# Side-chain replacements in a nanobody against a DUF4258 domain-containing protein

The target was a DUF4258 domain-containing protein from the Microgenomates group.

Target sequence: MDNHYGGVIWTNHALERLRDRGIKQGDAWATWSSPQSSRKGNSGSWVYYRVYGSTRIEVVAKKNEKGEWLILSVWSKPVYENEKGRESFWKSIFKKLFF

Starting nanobody sequence: QVQLVESGGGLVQPGGSLRLSCVASGFTYDISYSYATGWFRQAPGKEREGLSRIDDDPNPYTSYSDSVKGRFTISRDNAKNTVYLQMNSLKPEDTAVYYCARVRYDWETKTPYIYWGQGTQVTVSS

Computed backbone of the complex, before any changes:
């Protein structure tokens, strides 16, 4: 994975997240370059997101002083088609917190 | 600042009904967060028991413990930032302090955080 990819700069943290989460760098780049929506993040950053089938990828990006985009972090979350997937997820989380 | 406040507890006869409210304030509806709210109770000398939960989906999933299924109903009113527990057919064994808790799951960090209310007393006695 490259610190320069798709015309933007990737921090070491973002690259670690790609590896840790099994996210292809090209999919994270597509999320930044062609997002479905965005929201304001911390410290002048923005969070961009895009859905890919059953997975939603979210990318944190910020412009530096030279006008270059930095990719700061990446994560994903499942897109559940029905309530059973959400049930299983929350059952797992509540079990961990209260057991 | 994040806050959960329970209300609606009190003294009630066996077979009676109460509706508990859990009013939430200060929670962030960030796209990286998912929330679920649960009701719990703790009677003197007993461990805390989970009763019911509701997720934040527009078509929510709800669940109930076997001890309350069919008697208690969880619901929410998003306009009021409130989650309810309707308690019917109350028994002396339902006497406890009742708590709501909200779990925030942060997809960026893959970590949950739990917020507790201070509790409301329910006493079921003749």
């Amino acid at each position: 994975m490259d610190n320069h990819y798709g015309g933007v700069i990737w921090t070491n943290h973002a690259l670690e997240r790609l590896r840790d989460r099994g996210i292809k760098q090209g999919d994270a780049w597509a999320t930044w370059s062609s997002p479905q929506s965005s929201r304001k993040g911390n410290s002048g950053s923005w969070v961009y997101y895009r859905v890919y089938g059953s997975t939603r990828i979210e990318v944190v990006a910020k412009k530096n002083e030279k006008g270059e985009w930095l990719i700061l972090s990446v994560w994903s979350k499942p897109v559940y088609e029905n309530e059973k997937g959400r049930e299983s997820f929350w059952k797992s989380i509540f079990k961990k917190l209260f057991f | 600042q994040v806050q959960l406040v329970e209300s609606g507890g009190g003294l009630v006869q066996p077979g009676g009904s109460l509706r508990l409210s859990c009013v939430a304030s200060g929670f962030t509806y960030d796209i990286s967060y998912s929330y679920a709210t649960g009701w719990f109770r703790q009677a003197p000398g007993k461990e805390r028991e989970g009763l019911s939960r509701i997720d934040d989906d527009p078509n929510p999933y709800t669940s109930y413990s076997d001890s309350v299924k069919g008697r208690f109903t969880i619901s929410r009113d998003n306009a009021k930032n409130t989650v309810y527990l309707q308690m019917n057919s109350l028994k002396p064994e339902d006497t406890a302090v009742y708590y709501c808790a909200r779990v925030r799951y942060d997809w960026e960090t893959k970590t949950p955080y739990i917020y507790w209310g201070q509790g409301t007393q329910v006493t079921v006695s003749s």

Nothing was measured experimentally; all structures and binding effects were predicted by computation.

## P112F

Under P112F, the predicted interface became neither stronger nor weaker. In the binder's CDR3, proline had rested against target L97, whereas phenylalanine lay against target I93 and K96. The larger ring apparently traded one patch of the helix for another, and the starting design remained the incumbent.

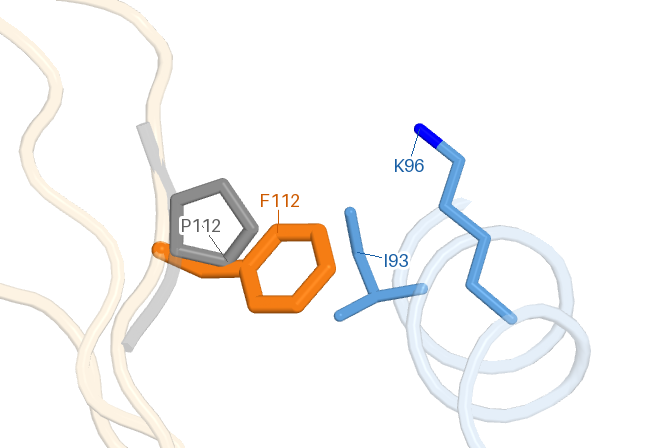
P112F near target I93 and K96, with the old binder overlaid on the new pose (old side chain gray, new orange, target residues blue). Dashes in these pictures mark polar contacts in a single prediction; the text counts only contacts that most of the models share.

## S32W/W107Q

Next to the incumbent, the S32W/W107Q variant was predicted to bind worse. Binder S32 in CDR1 had contacted target W75, and binder W107 in CDR3 had covered target K77, P78 and F89. The variant could not be placed reliably and was dropped. Crowding at position 32 and loss of the broad ring at 107 were both plausible causes.

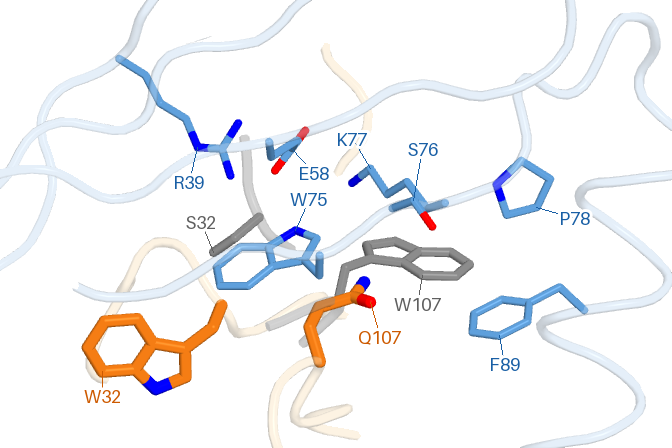
S32W/W107Q amid target residues including W75, K77, P78 and F89.

## R53T/Y61R

R53T/Y61R was computed to be affinity-neutral and was not retained. In CDR2, T53 kept the arginine's contact with target F94 but lost target K91. Binder R61 exchanged the tyrosine's hydrogen bond to target E87 for a salt bridge with target E83. Elsewhere, CDR1 gained contacts while binder E108 lost hydrogen bonds, so gains and losses may have cancelled.

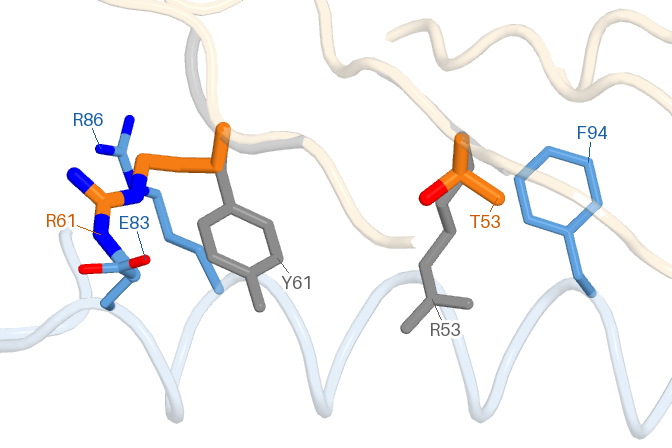
R53T/Y61R near target E83, R86 and F94, with the old binder overlaid on the new pose.

## Y105F

There was reason to expect that Y105F left binding about as strong as before. Either ring at this CDR3 position lay against target F89, W90 and I93, suggesting that this hydrophobic patch had little use for the hydroxyl. The incumbent kept its tyrosine.

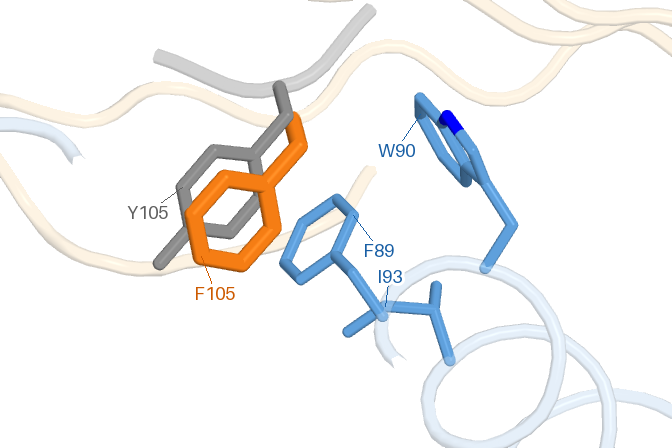
Y105F beside target F89, W90 and I93.

## D30S/D55G

Under D30S/D55G, the modelled interface was essentially unchanged in strength. Binder D30 in CDR1 had formed a salt bridge with target R39, while binder D55 in CDR2 had paired with target R86 and touched W90. Neither new residue held a stable contact, although binder I31 and Y61 gained packing. The salt bridges were perhaps worth little or were compensated for, and the incumbent stayed.

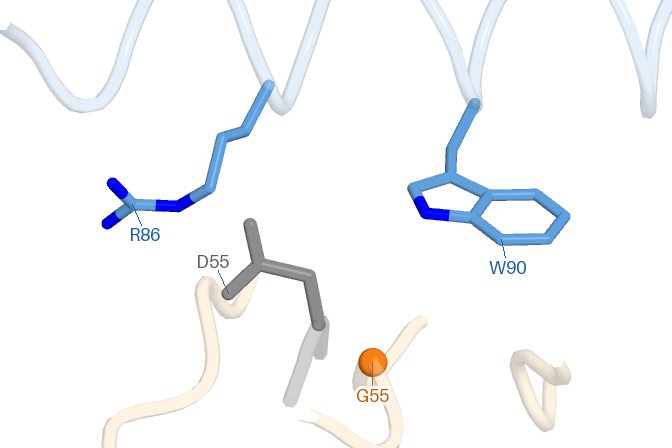
D55G beside target R86 and W90.

## Y105W/W107F

The Y105W/W107F variant was predicted to bind about as well as the incumbent, which was retained. Binder W105 still met target F89, W90 and I93. Binder F107 preserved contacts with target K77, P78 and F89 and added W75, while binder S34 lost target W90. Both CDR3 sites appeared to tolerate a different aromatic ring.

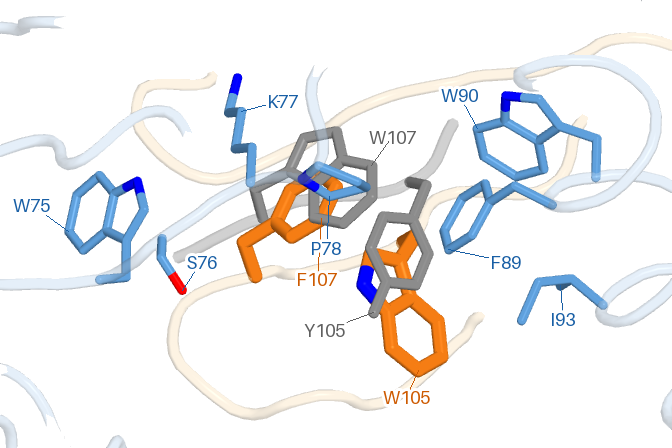
Y105W/W107F among target residues including W75, P78, F89, W90 and I93.

## V103A/Y105K

V103A/Y105K was predicted to be an affinity-reducing change and was discarded. In CDR3, V103 had contacted target W90, F94 and L97, next to the patch covered by binder Y105. No dependable pose emerged for the variant. Placing a charged lysine against hydrophobic residues was a likely cost, but its effect was not separated from that of the alanine.

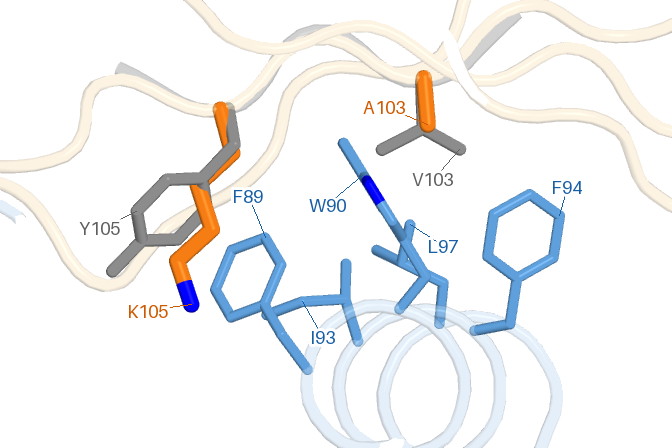
V103A/Y105K overlaid on the earlier design's pose, with target F89, W90, I93, F94 and L97.

## D55W/P112A

There was reason to expect that D55W/P112A made binding stronger. In CDR2, W55 gave up the salt bridge with target R86 and spread across target R86, E87 and W90. In CDR3, A112 lost the proline's contact with target L97 and only grazed I93.

New hydrogen bonds joined binder S63 to target E87 and binder W107, through the backbone, to target R21, although some neighboring CDR2 contacts disappeared. Broader packing or a resettling of the loops could have accounted for the gain. This variant became the incumbent.

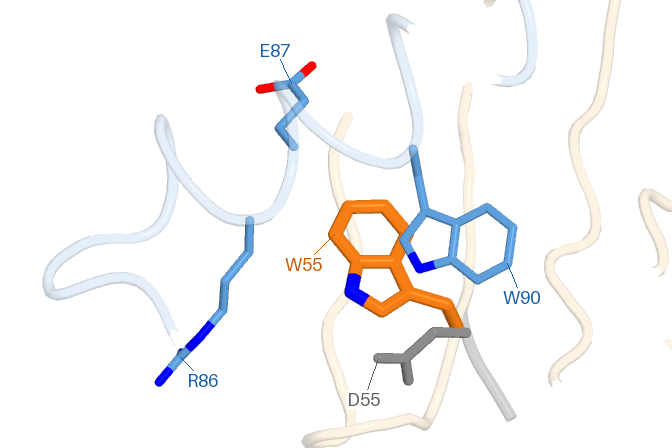
D55W near target R86, E87 and W90, with the old binder overlaid on the new pose.

## W55Y/E108Q

Under W55Y/E108Q, the predicted interface became weaker. Binder E108 in CDR3 had formed a salt bridge with target R17, hydrogen bonds to H13 and S73, and backbone hydrogen bonds to R17 and R21. Glutamine kept only the packing against target W75, and binder Y55 no longer reached target E87. The collapse of the polar network suggested that the negative charge mattered, though position 55 may have contributed. Neither replacement was kept.

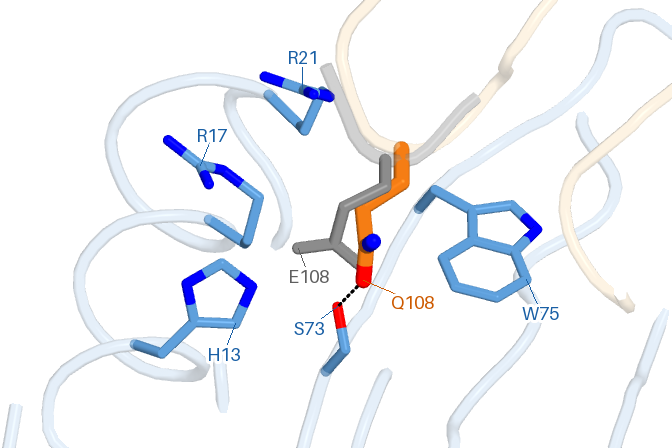
E108Q among target H13, R17, R21, S73 and W75.

## V103A/I114A

Next to the incumbent, the V103A/I114A variant was predicted to bind better, and it took over. In CDR3, A103 contacted target F94 and F98 instead of F94 and L97. Binder A114 met target L97 and F98, where isoleucine had only brushed F94. Binder F40, R53 and A101 also gained contacts, so the smaller side chains may have let the target helix settle closer. The result also pointed to lysine as the likelier liability in V103A/Y105K.

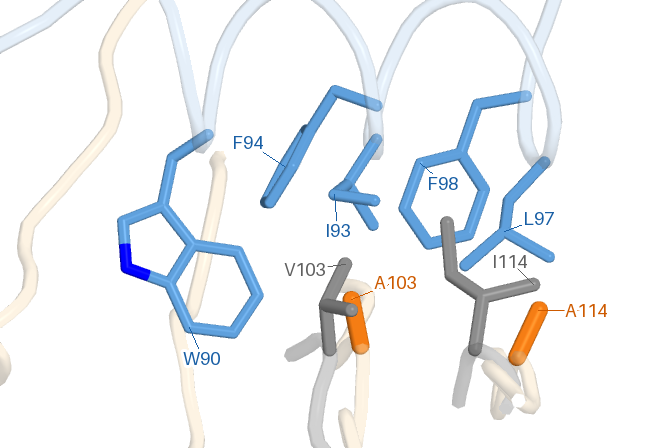
V103A/I114A along target W90, I93, F94, L97 and F98.

## I31S/W55D

I31S/W55D was affinity-neutral in the predictions, leaving the incumbent in place. In CDR1, S31 kept a backbone hydrogen bond to target R39 but lost the isoleucine's packing against target G41, V47, V60 and W75. Binder D55 recovered its salt bridge with target R86. New backbone hydrogen bonds from binder Y29 and D30 may have helped offset the lost packing.

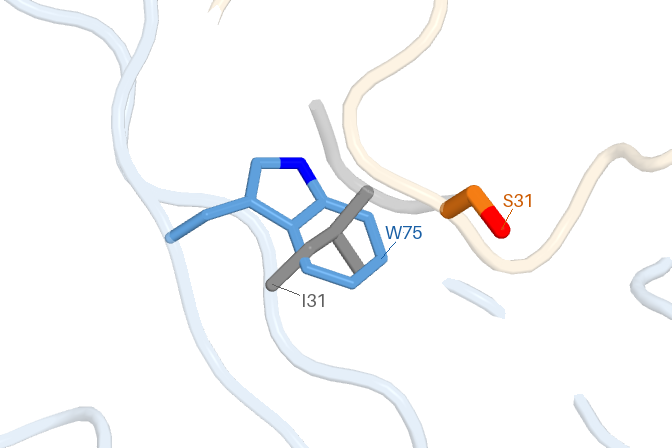
I31S near target W75, with the old binder overlaid on the new pose.

## K110Q/A114G

K110Q/A114G was expected to strengthen binding, and both CDR3 replacements were carried forward. Binder K110 had held a positive charge close to target R21; glutamine preserved the contact without that charge. Binder G114 only skimmed target L97 and F98, against which alanine had packed. Relief of repulsion was the simplest explanation, although neither replacement was tested alone.

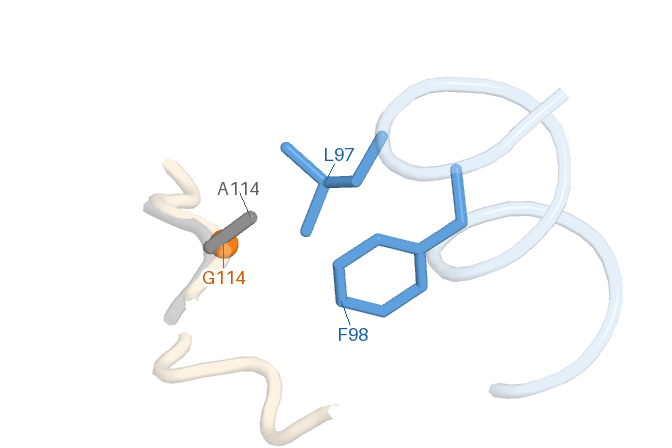
A114G beside target L97 and F98.

## Y61W/Y105S

Under Y61W/Y105S, the predicted interface became much weaker, and the incumbent stood. Binder Y61 in CDR2 had hydrogen-bonded to target R86, and binder Y105 had covered target F89, W90 and I93. The variant's binding mode was uncertain. Serine was probably too small and polar for that hydrophobic patch, though the bulkier ring at 61 could also have interfered.

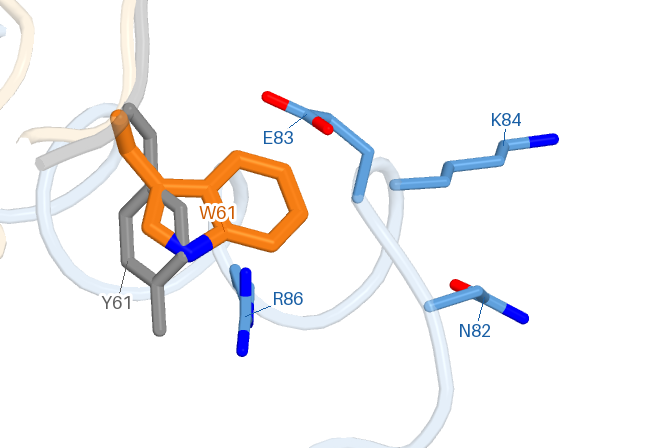
Y61W overlaid on the earlier design's pose, with target N82, E83, K84 and R86.

## R53Q/E108Y

The R53Q/E108Y variant was predicted to bind far worse than the incumbent and was rejected. Binder Q53 kept target F94 but lost a salt bridge with target E87 and packing against K91. Binder Y108 still reached target H13, R17 and R21, but no longer S73 or W75. Because an earlier variant had tolerated removal of binder R53, loss of the glutamate near the target's arginines seemed the likelier cause.

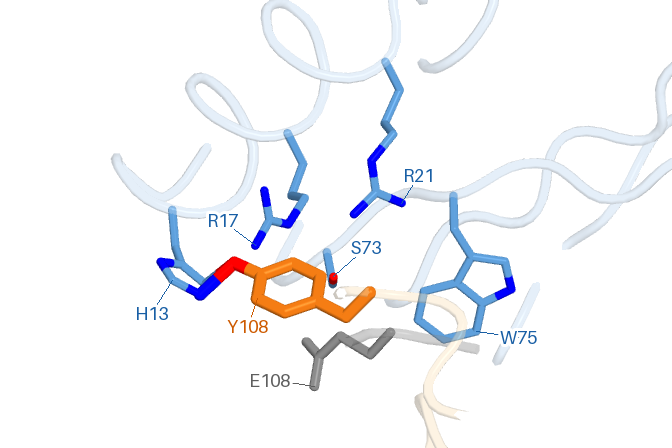
E108Y among target H13, R17, R21, S73 and W75.

## Q110T/A112W

Q110T/A112W was computed to be strongly affinity-reducing and was set aside. In CDR3, Q110 had lain against target R21 and A112 against target L97; their successors could not be positioned with confidence. Tryptophan may have crowded the helix, or branched threonine may have distorted the loop. Phenylalanine had been tolerated at 112 in the starting design, so bulk alone was an uncertain explanation.

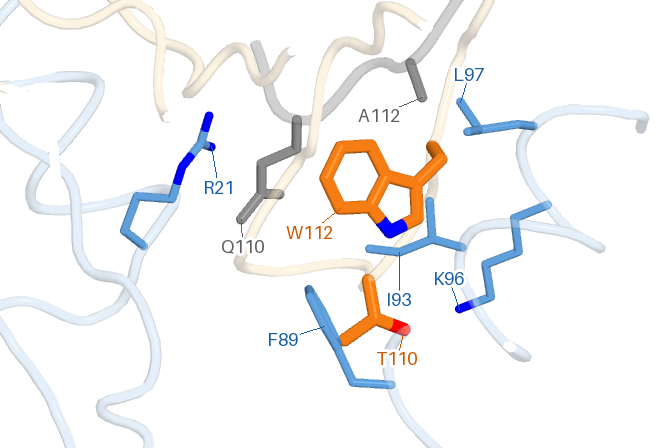
Q110T/A112W with target R21, F89, I93, K96 and L97.

## T37F/Y105I

There was reason to expect that T37F/Y105I made binding much weaker. Binder T37 in CDR1 had made only marginal contact with target F94, while binder Y105 had engaged target F89, W90 and I93. No reliable complex was obtained. Isoleucine may have been a poor substitute for a flat ring despite being hydrophobic, or phenylalanine may not have fitted at 37. The incumbent was unchanged.

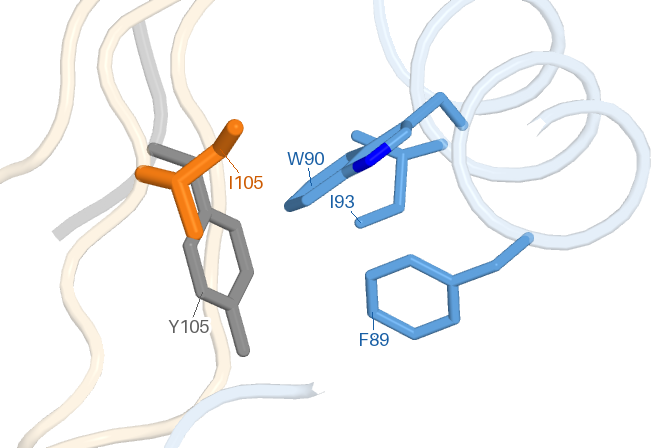
Y105I beside target F89, W90 and I93.

## S34Y/W55D

Under S34Y/W55D, the modelled interface grew neither stronger nor weaker, and the pair was not adopted. In CDR1, Y34 kept the serine's contact with target W90, added a hydrogen bond to it and reached target F89. Binder D55 again paired with target R86, while binder R53 lost its salt bridge with target E87. This second neutral variant containing W55D suggested that the tryptophan was not essential.

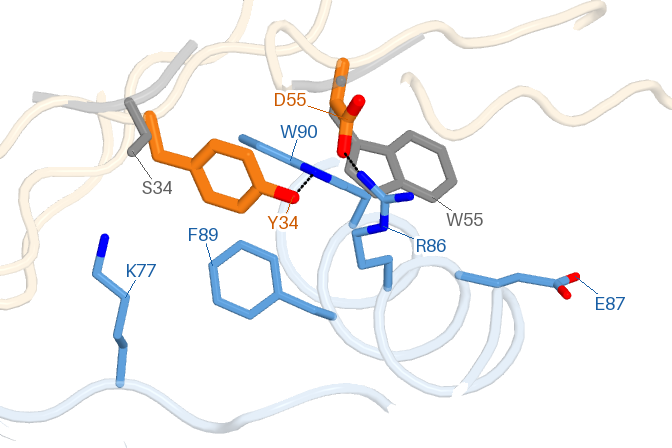
S34Y/W55D with target K77, R86, E87, F89 and W90.

## T37E

Next to the incumbent, the T37E variant was predicted to bind better, and it was adopted. Like threonine, glutamate at this CDR1 position scarcely reached target F94, so its own contacts did not explain the gain. Elsewhere, binder D57 gained a salt bridge with target R56 and a backbone hydrogen bond to target W90, and binder P58 met target K77, while binder Y61 and S63 lost contacts. The replacement may have acted indirectly by repositioning CDR2.

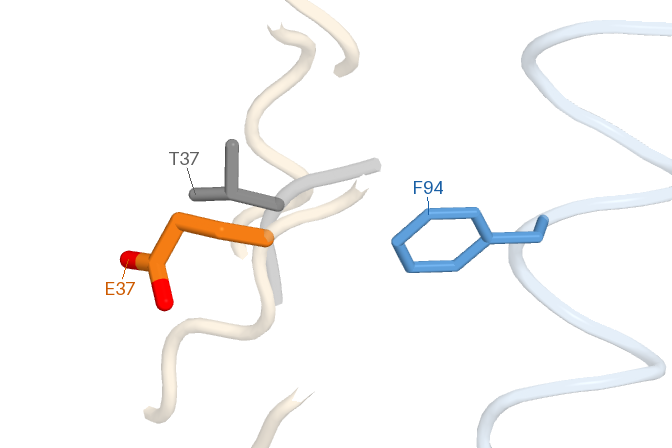
T37E beside target F94.

## The combined design: T37E/D55W/V103A/K110Q/P112A/I114G

The last incumbent was the best design overall. It was predicted to bind far better than the starting nanobody, and its interface was modelled with confidence.

Final sequence: QVQLVESGGGLVQPGGSLRLSCVASGFTYDISYSYAEGWFRQAPGKEREGLSRIWDDPNPYTSYSDSVKGRFTISRDNAKNTVYLQMNSLKPEDTAVYYCARARYDWETQTAYGYWGQGTQVTVSS

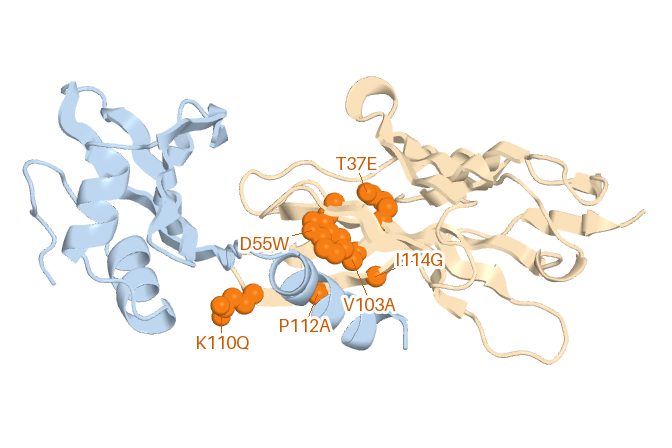
The final complex, with the target pale blue, the binder pale orange and side chains that differ from the start as orange spheres.

The predictions favored a binder that covered the target's hydrophobic helix face, from F89 to F98, with aromatic and small side chains. Binder position 105 accepted tyrosine, phenylalanine or tryptophan, and framework F40 and W116 met the end of the helix. Small residues were favored at 103, 112 and 114, although each arrived in a paired replacement.

Beyond that helix, the predictions favored an aromatic ring at binder 107 against target K77 and P78, glutamate at 108 facing target H13, R17 and S73, and neutral glutamine at 110 beside target R21. Glutamate at binder 37 gave the only gain isolated to one replacement, while binder positions 30, 31 and 55 appeared permissive.

The replacements to avoid, on the evidence of paired variants, were nonaromatic residues at binder 105 or 107, loss of the glutamate at 108, and Q110T together with A112W. Every variant carrying one of these was predicted to bind more weakly.